Q: The target is a NIPSNAP family protein from Actinomycetota: MLLCGKILSTDRREMTAQLRRYEVEAGEIDRLVEWFPTIAAVRDQYGFTIEAAYADTENSEFVWIVSYPGDIEAFEAAVADYNDSPERAAAFDGFNSPVTKMHLSYVAKAL

The starting nanobody, numbered sequentially like the target, is: QVQLQESGGGLVQAGGSLRLSCAASGGTSRIYTTAWFRQAPGKAREFAAGILTDVGRIDYEDSVKGRFTISRDNAKNTMYLQMNSLKPEDTAVYYCAALLRYSSILPTEEKDYSYWGKGTQVTVSS

Folding the sequences together gives this model.
Amino acid sequence: MLLCGKILSTDRREMTAQLRRYEVEAGEIDRLVEWFPTIAAVRDQYGFTIEAAYADTENSEFVWIVSYPGDIEAFEAAVADYNDSPERAAAFDGFNSPVTKMHLSYVAKAL
Amino acid sequence: QVQLQESGGGLVQAGGSLRLSCAASGGTSRIYTTAWFRQAPGKAREFAAGILTDVGRIDYEDSVKGRFTISRDNAKNTMYLQMNSLKPEDTAVYYCAALLRYSSILPTEEKDYSYWGKGTQVTVSS
């Protein structure tokens, strides 16, 4: 239920969402895109939702949004479990990320 | 409160290999960046290899690329440096370093890191 001035969607369940914007080495964005489903699957296994993921090839950036039920404390606890997981370690094994700079922020739905 | 402990240094002949370990302990669960620096006799402490752990970015100083491999086990809070094809010019004290606050990039300067181990000596004989 969308309520004027408070909630912009009909789902009032508390969610924490993080925007992740990556600057990527020139010429490397296709390699990141090809790999991304691997880590997205691990995020899903650990209870995260991938809300959106886009490659901005013109600017060599990759932008995605990941969410988790609850507040920021719940989100960060889930990140800690995910960071320590053997599945995440396996997804990164042999992958040298072409990300040169990351920009992270907590965000809210506007729609 | 974070303590870093290196191990695995020693004396090795040129062409040989060593594996260094850096175990992190203490009151922090979050390391954004880990790195190995080295200090050769009479020289400044210089970046050798590092990991920006969130995104898996790894960088090497040019003189070690292809010979050294850095890795990290997040669950054990331990970083490793596999050093192959060692040369006498790799002789140095090797230090592990950590930055526990958010970093958007992988920093490569000594001043960017807040936590340091005591160092481990690597000596490569010709």
């Amino acid at each position: 239920m969308l309520l004027c001035g408070k909630i912009l969607s009909t789902d009032r369940r508390e969610m924490t969402a993080q925007l992740r914007r990556y600057e990527v080495e020139a010429g490397e964005i296709d390699r990141l895109v090809e790999w991304f489903p691997t880590i997205a699957a691990v995020r899903d296994q650990y209870g995260f939702t991938i809300e959106a993921a886009y490659a901005d090839t013109e600017n060599s950036e990759f932008v995605w949004i990941v969410s988790y039920p609850g507040d920021i404390e719940a989100f960060e606890a889930a990140v800690a479990d995910y960071n320590d997981s053997p599945e995440r370690a396996a997804a990164f094994d042999g992958f040298n990320s072409p990300v040169t700079k990351m920009h992270l922020s907590y965000v809210a739905k506007a729609l | 409160q974070v303590q870093l402990q290196e191990s695995g240094g020693g004396l090795v002949q040129a062409g040989g290999s060593l594996r260094l370990s850096c175990a992190a302990s203490g009151g922090t669960s979050r390391i954004y960046t880990t790195a190995w620096f080295r200090q050769a006799p009479g020289k400044a402490r210089e970046f050798a290899a590092g990991i920006l752990t969130d995104v898996g970015r790894i960088d090497y100083e040019d003189s070690v690329k292809g010979r050294f491999t850095i890795s990290r086990d997040n669950a054990k809070n331990t970083m490793y440096l596999q050093m192959n094809s060692l040369k006498p010019e790799d002789t140095a004290v090797y230090y592990c370093a950590a930055l526990l606050r958010y970093s958007s990039i992988l920093p490569t300067e000594e001043k960017d890191y807040s936590y340091w181990g005591k160092g481990t000596q690597v000596t490569v004989s010709s």

A: All structures and outcomes here are computed predictions, untested by experiment.

Q: Imagine the binder with only Ile105Tyr changed. How does its affinity compare?

A: Predicted affinity is higher, so this mutant becomes the parent. In CDR3, both isoleucine and tyrosine rest against the target's Lys101. An aromatic ring may suit lysine's long, positively tipped side chain better, though no new contact accounts for the gain.

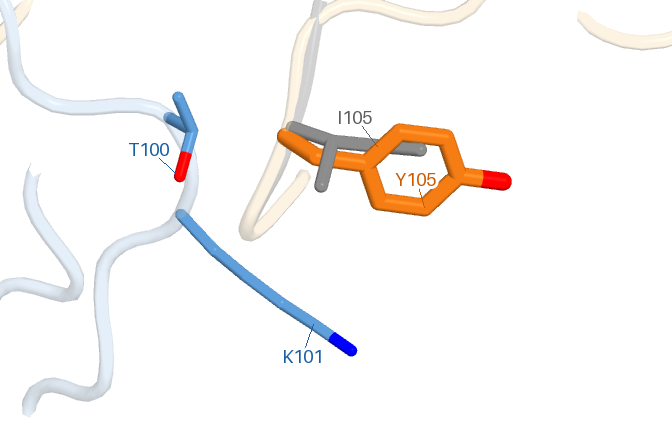
Ile105Tyr near target Thr100 and Lys101, with the old side chain gray, the new one orange and target residues blue. Here and below, any dashes link polar atoms that lie close in one sampled model; some don't hold up in repeat predictions, and the text doesn't count them.

Q: What happens to binding if I introduce Tyr102Arg?

A: Predicted binding decreases, and the parent stays. This CDR3 tyrosine touches target Leu104 and hydrogen-bonds to the backbone of Met102. Arginine keeps the Leu104 contact but trades the hydrogen bond for a salt bridge with target Glu76, apparently a poor exchange.

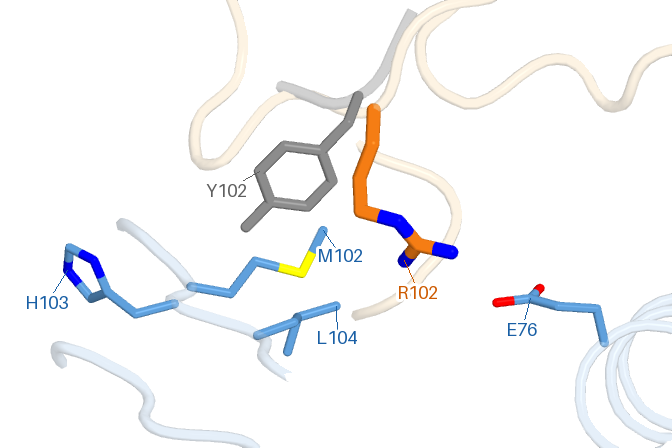
Tyr102Arg with target Glu76, Met102, His103 and Leu104.

Q: Should I expect Gly56Asn/Tyr102Lys to boost binding?

A: No, expect little change, so neither is kept. In CDR2, Asn56 preserves glycine's backbone bond with target Ser97, while adding contact with Phe92 and a hydrogen bond to the Phe95 backbone. Binder Lys102 loses tyrosine's contacts and only grazes target Glu76. A gain and a loss may be cancelling.

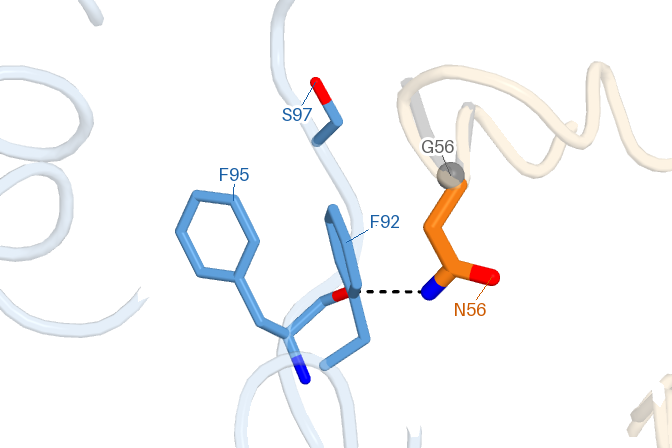
Gly56Asn with target Phe92, Phe95 and Ser97.

Q: How would a Gly56Tyr/Ser104Arg mutant compare with the parent?

A: Its computed affinity is far lower, and it is dropped. Tyr56 reaches target Phe92 but loses the backbone bond with Ser97. In CDR3, Arg104 keeps serine's contact with target Lys101 and backbone bond with Met102, and also lies against Met102 and His103. The lost bond could matter, as could a positive charge beside Lys101.

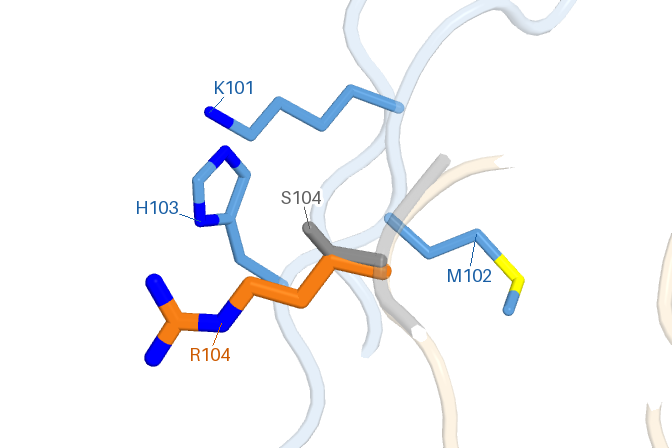
Ser104Arg with target Lys101, Met102 and His103.

Q: What does Ser103Ile do to binding?

A: Modelled binding stays put, as does the parent. Either residue at this CDR3 position only brushes target Met102, so the larger side chain seems to find little to grip. Elsewhere, binder Val55 gains contact with Met102, while binder Ser104 loses contact with target Lys101.

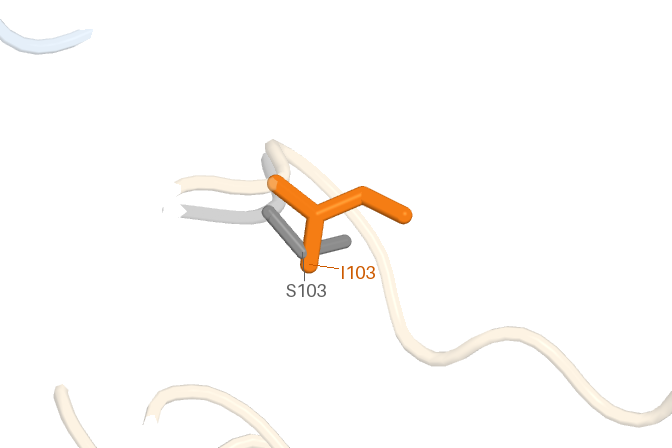
Ser103Ile, with no target residue close enough to be drawn.

Q: Is Arg57His/Ser104Glu likely to strengthen binding?

A: No, expect a steep decline, so the parent stands. In CDR2, His57 keeps arginine's hydrogen bond to the target's Ser97 backbone and meets Val99 and Thr100, but the salt bridge with Glu25 disappears. Glu104 retains serine's contacts and hydrogen-bonds to target His103, and both it and binder Tyr102 press against target Met102. Losing the salt bridge may outweigh these additions, but neither substitution is isolated.

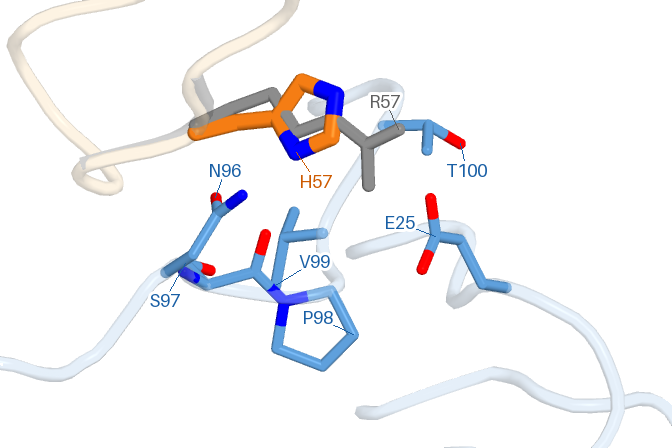
Arg57His with target Glu25, Ser97, Val99 and Thr100.

Q: Suppose the only difference is Leu52Met. Where does affinity land?

A: Predicted affinity is comparable, and leucine stays. Both side chains at this CDR2 position lean on target Met102, which also gains contact with binder Val55 and Tyr102 in the mutant. One flexible hydrophobic residue seems to stand in for another.

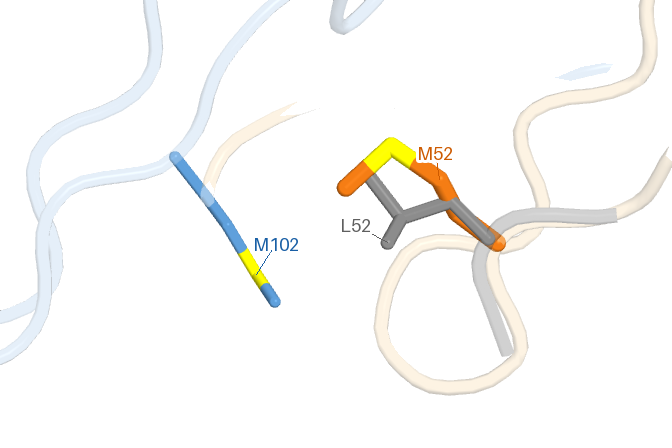
Leu52Met with target Met102.

Q: If I introduce Leu52Ile/Tyr105Glu, what happens?

A: Predicted binding falls sharply, and neither is kept. Ile52 still touches target Met102, as binder Tyr32, Val55 and Tyr102 now do too. Glu105 stays against target Lys101 and forms a salt bridge with it, while binder Ser104 loses its contact there. These mostly favorable-looking changes do not explain the drop.

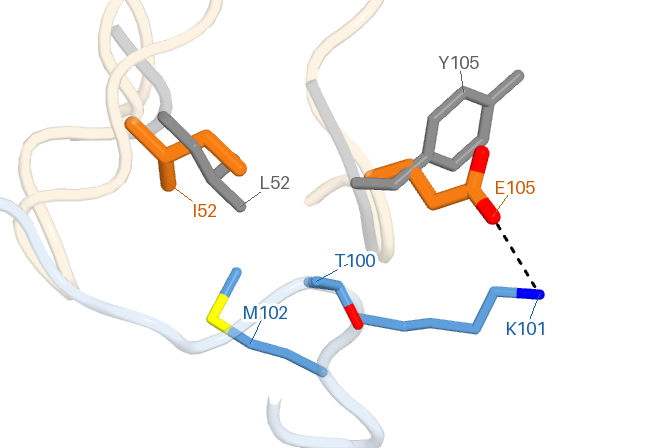
Leu52Ile/Tyr105Glu with target Thr100, Lys101 and Met102.

Q: Should I expect tighter binding from Gly56Asn/Leu100Ala?

A: Yes, a boost is predicted, and this mutant becomes the parent. Asn56 again adds contact with target Phe92 and a hydrogen bond to the Phe95 backbone while keeping the Ser97 bond, and binder Val55 gains contact with target Met102. In CDR3, neither Leu100 nor Ala100 steadily touches the target. Asparagine is therefore the likelier contributor, although an indirect effect of alanine remains possible.

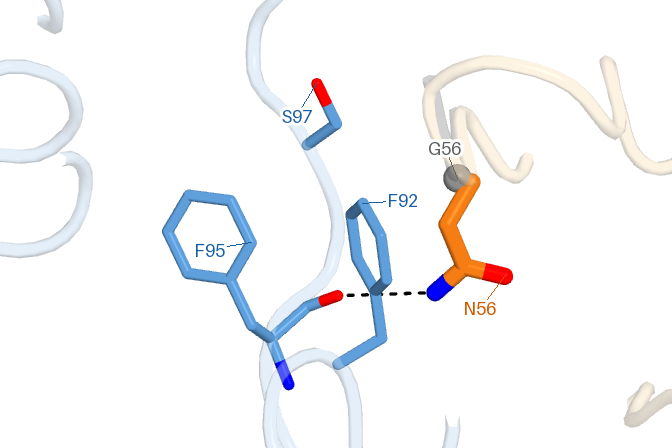
Gly56Asn with target Phe92, Phe95 and Ser97.

Q: Picture this parent with Leu52Ile/Tyr102Val. How does it compare?

A: Modelled affinity is lower, so the parent stays. Ile52 only skims target Met102, where leucine sits snugly. Val102 has no lasting target contact, giving up tyrosine's bond to the Met102 backbone and its contact with Leu104. Valine is probably too short, but either substitution could contribute.

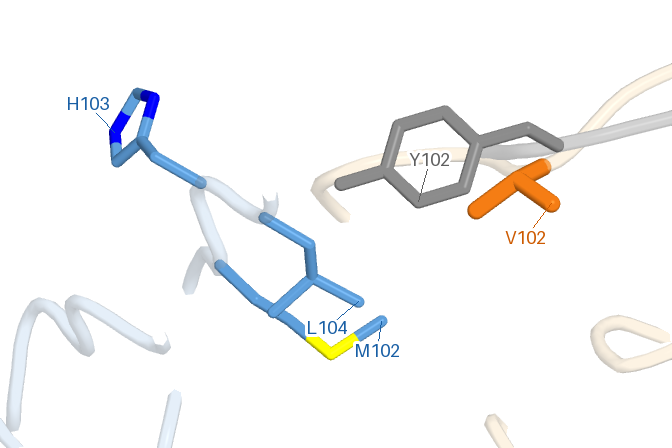
Tyr102Val with target Met102, His103 and Leu104.

Q: How does binding respond to Leu52Glu?

A: It is predicted to decrease greatly, and leucine is retained. Glutamate still lies against target Met102, but binder Tyr102 now touches that residue without bonding to its backbone. A salt bridge appears between binder Arg30 and target Asp84. Since methionine is tolerated at position 52, the likely cost is a charge placed against a hydrophobic surface.

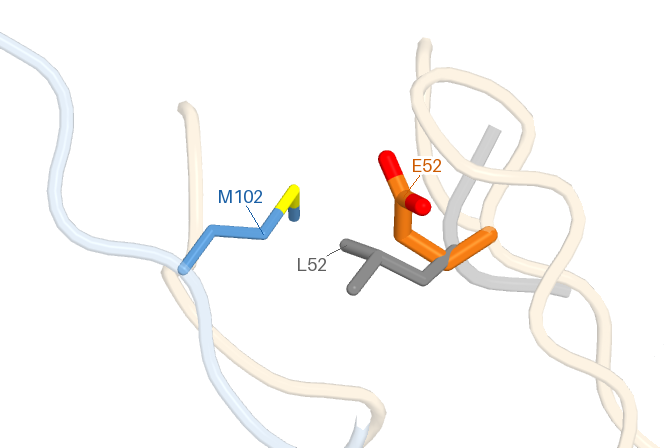
Leu52Glu with target Met102.

Q: Would Asn56Ile boost binding?

A: No, expect a large decline, so asparagine stays. Isoleucine keeps the contact with target Phe92 and the backbone bond with Ser97, but its side chain cannot hydrogen-bond to Phe95. Binder Val55 also loses contact with target Met102. Glycine lacks the Phe95 bond too, so isoleucine's branched shape may additionally strain the loop.

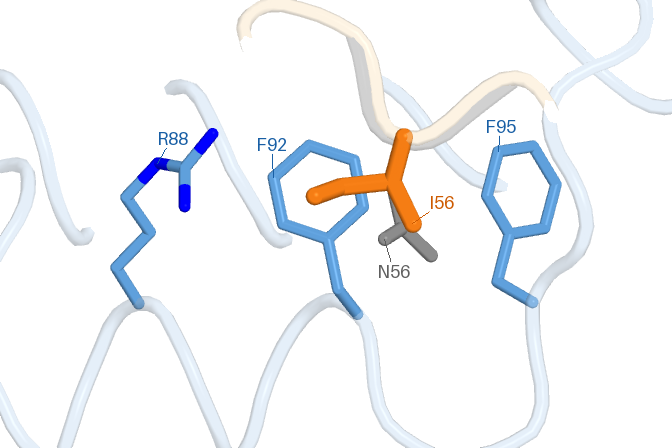
Asn56Ile with target Arg88, Phe92 and Phe95.

Q: Imagine Ser104Phe as the only substitution. How does affinity compare?

A: Computed affinity is lower than the parent's, and serine stays. Phenylalanine preserves the backbone bond with target Met102, but leaves Lys101 to lie against Met102 and Leu104. Binder Tyr102 loses its own bond to the Met102 backbone, suggesting that the bulky ring disturbs its neighbor.

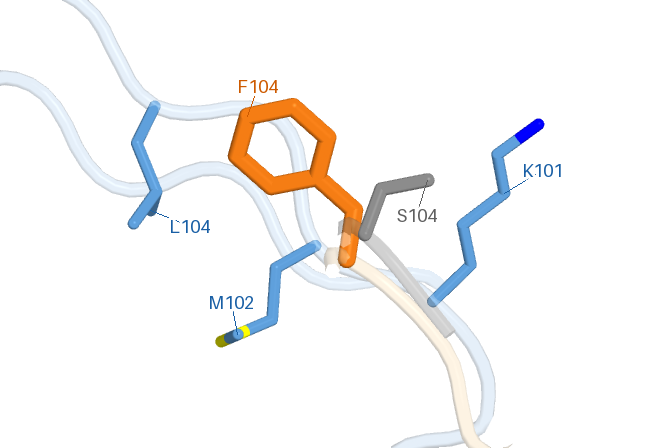
Ser104Phe with target Lys101, Met102 and Leu104.

Q: What happens with Asp54Glu/Asn56Gly?

A: Predicted binding decreases, leaving the parent in place. In CDR2, Glu54 keeps aspartate's salt bridge with target Arg20, backbone bond to Arg88 and contact with Met102, and also rests along Arg20. Gly56 gives up target Phe92 and Phe95, and binder Leu52 loses contact with Met102. Removing asparagine plausibly costs something, though the longer acid may share the blame.

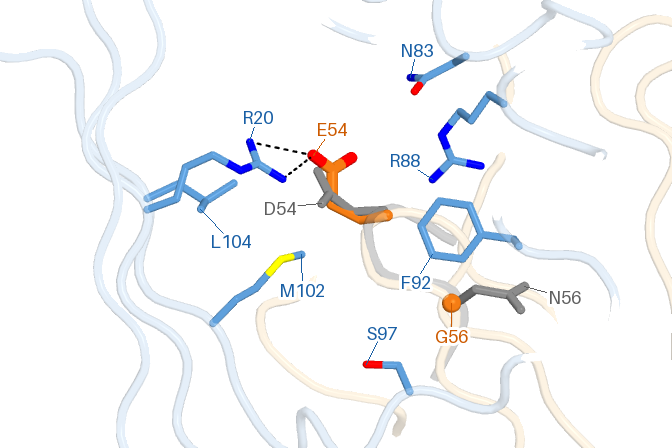
Asp54Glu/Asn56Gly with target Arg20, Arg88, Phe92, Ser97 and Met102.

Q: Can I expect a boost from Val55Ile?

A: No, expect a decline, so valine is kept. Both residues at this CDR2 position nestle among target Tyr22, Ser97, Val99 and Met102, but isoleucine loses valine's backbone hydrogen bond to Ser97. Its extra carbon may nudge the loop out of position.

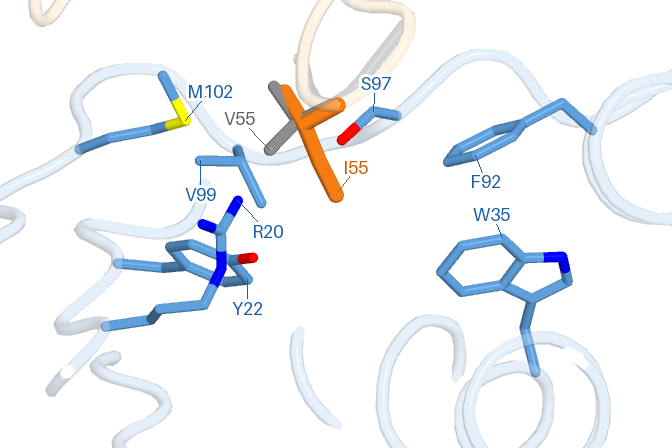
Val55Ile with target Tyr22, Ser97, Val99, Met102 and their neighbors.

Q: How would a mutant differing only by Arg57Gln compare?

A: Its predicted affinity is lower, and arginine stays. Glutamine touches target Ser97 and Val99, but loses the salt bridge with Glu25 and the hydrogen bond to the Ser97 backbone. Together with the histidine mutant, this suggests that a long, positively charged side chain suits the position.

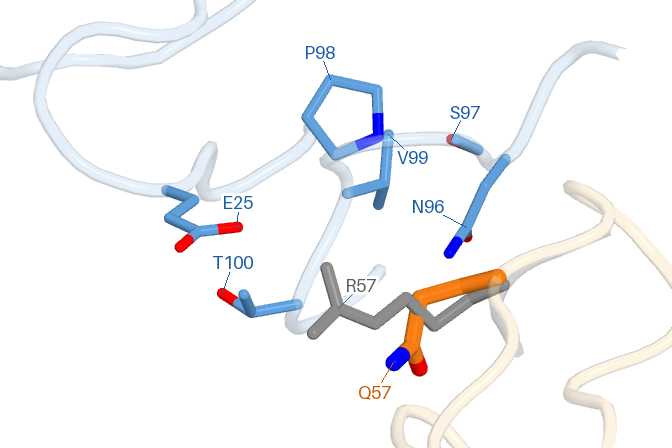
Arg57Gln with target Glu25, Ser97, Val99 and their neighbors.

Q: Which design comes out best overall?

A: The one carrying Gly56Asn/Leu100Ala/Ile105Tyr, which has a confidently modelled interface and is predicted to bind better than the start: QVQLQESGGGLVQAGGSLRLSCAASGGTSRIYTTAWFRQAPGKAREFAAGILTDVNRIDYEDSVKGRFTISRDNAKNTMYLQMNSLKPEDTAVYYCAALARYSSYLPTEEKDYSYWGKGTQVTVSS

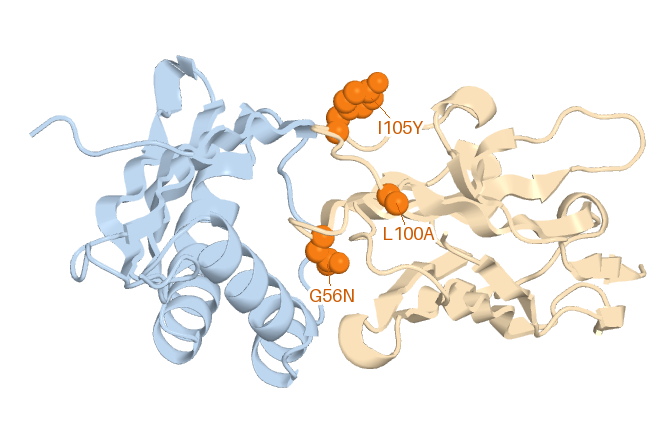
The whole final complex, with the target pale blue, the binder pale orange and the side chains changed by Gly56Asn/Leu100Ala/Ile105Tyr as orange spheres.

Q: What does this target want from a binder?

A: The predictions favor an interface carried mainly by CDR2. That means leucine or methionine at 52 against target Met102, aspartate at 54 paired with target Arg20, compact valine at 55, asparagine at 56 reaching target Phe92 and Phe95, and arginine at 57 paired with target Glu25. The backbones of binder Thr53 and Ile58 add hydrogen bonds, as does framework Asn74.

In CDR3, they favor tyrosine at 102 and a small serine at 104, both bonding to the target's Met102 backbone. Tyrosine is preferred to isoleucine at 105, although it is not among the final model's main contacts, and the value of Ala100 is unresolved.

They argue against a negative charge at 52, isoleucine at 56, extra bulk at 55 or 104, and replacing Arg57 or Tyr102. Preserving hydrogen bonds to the target's backbone appears to be a safer course than adding salt bridges or bulk.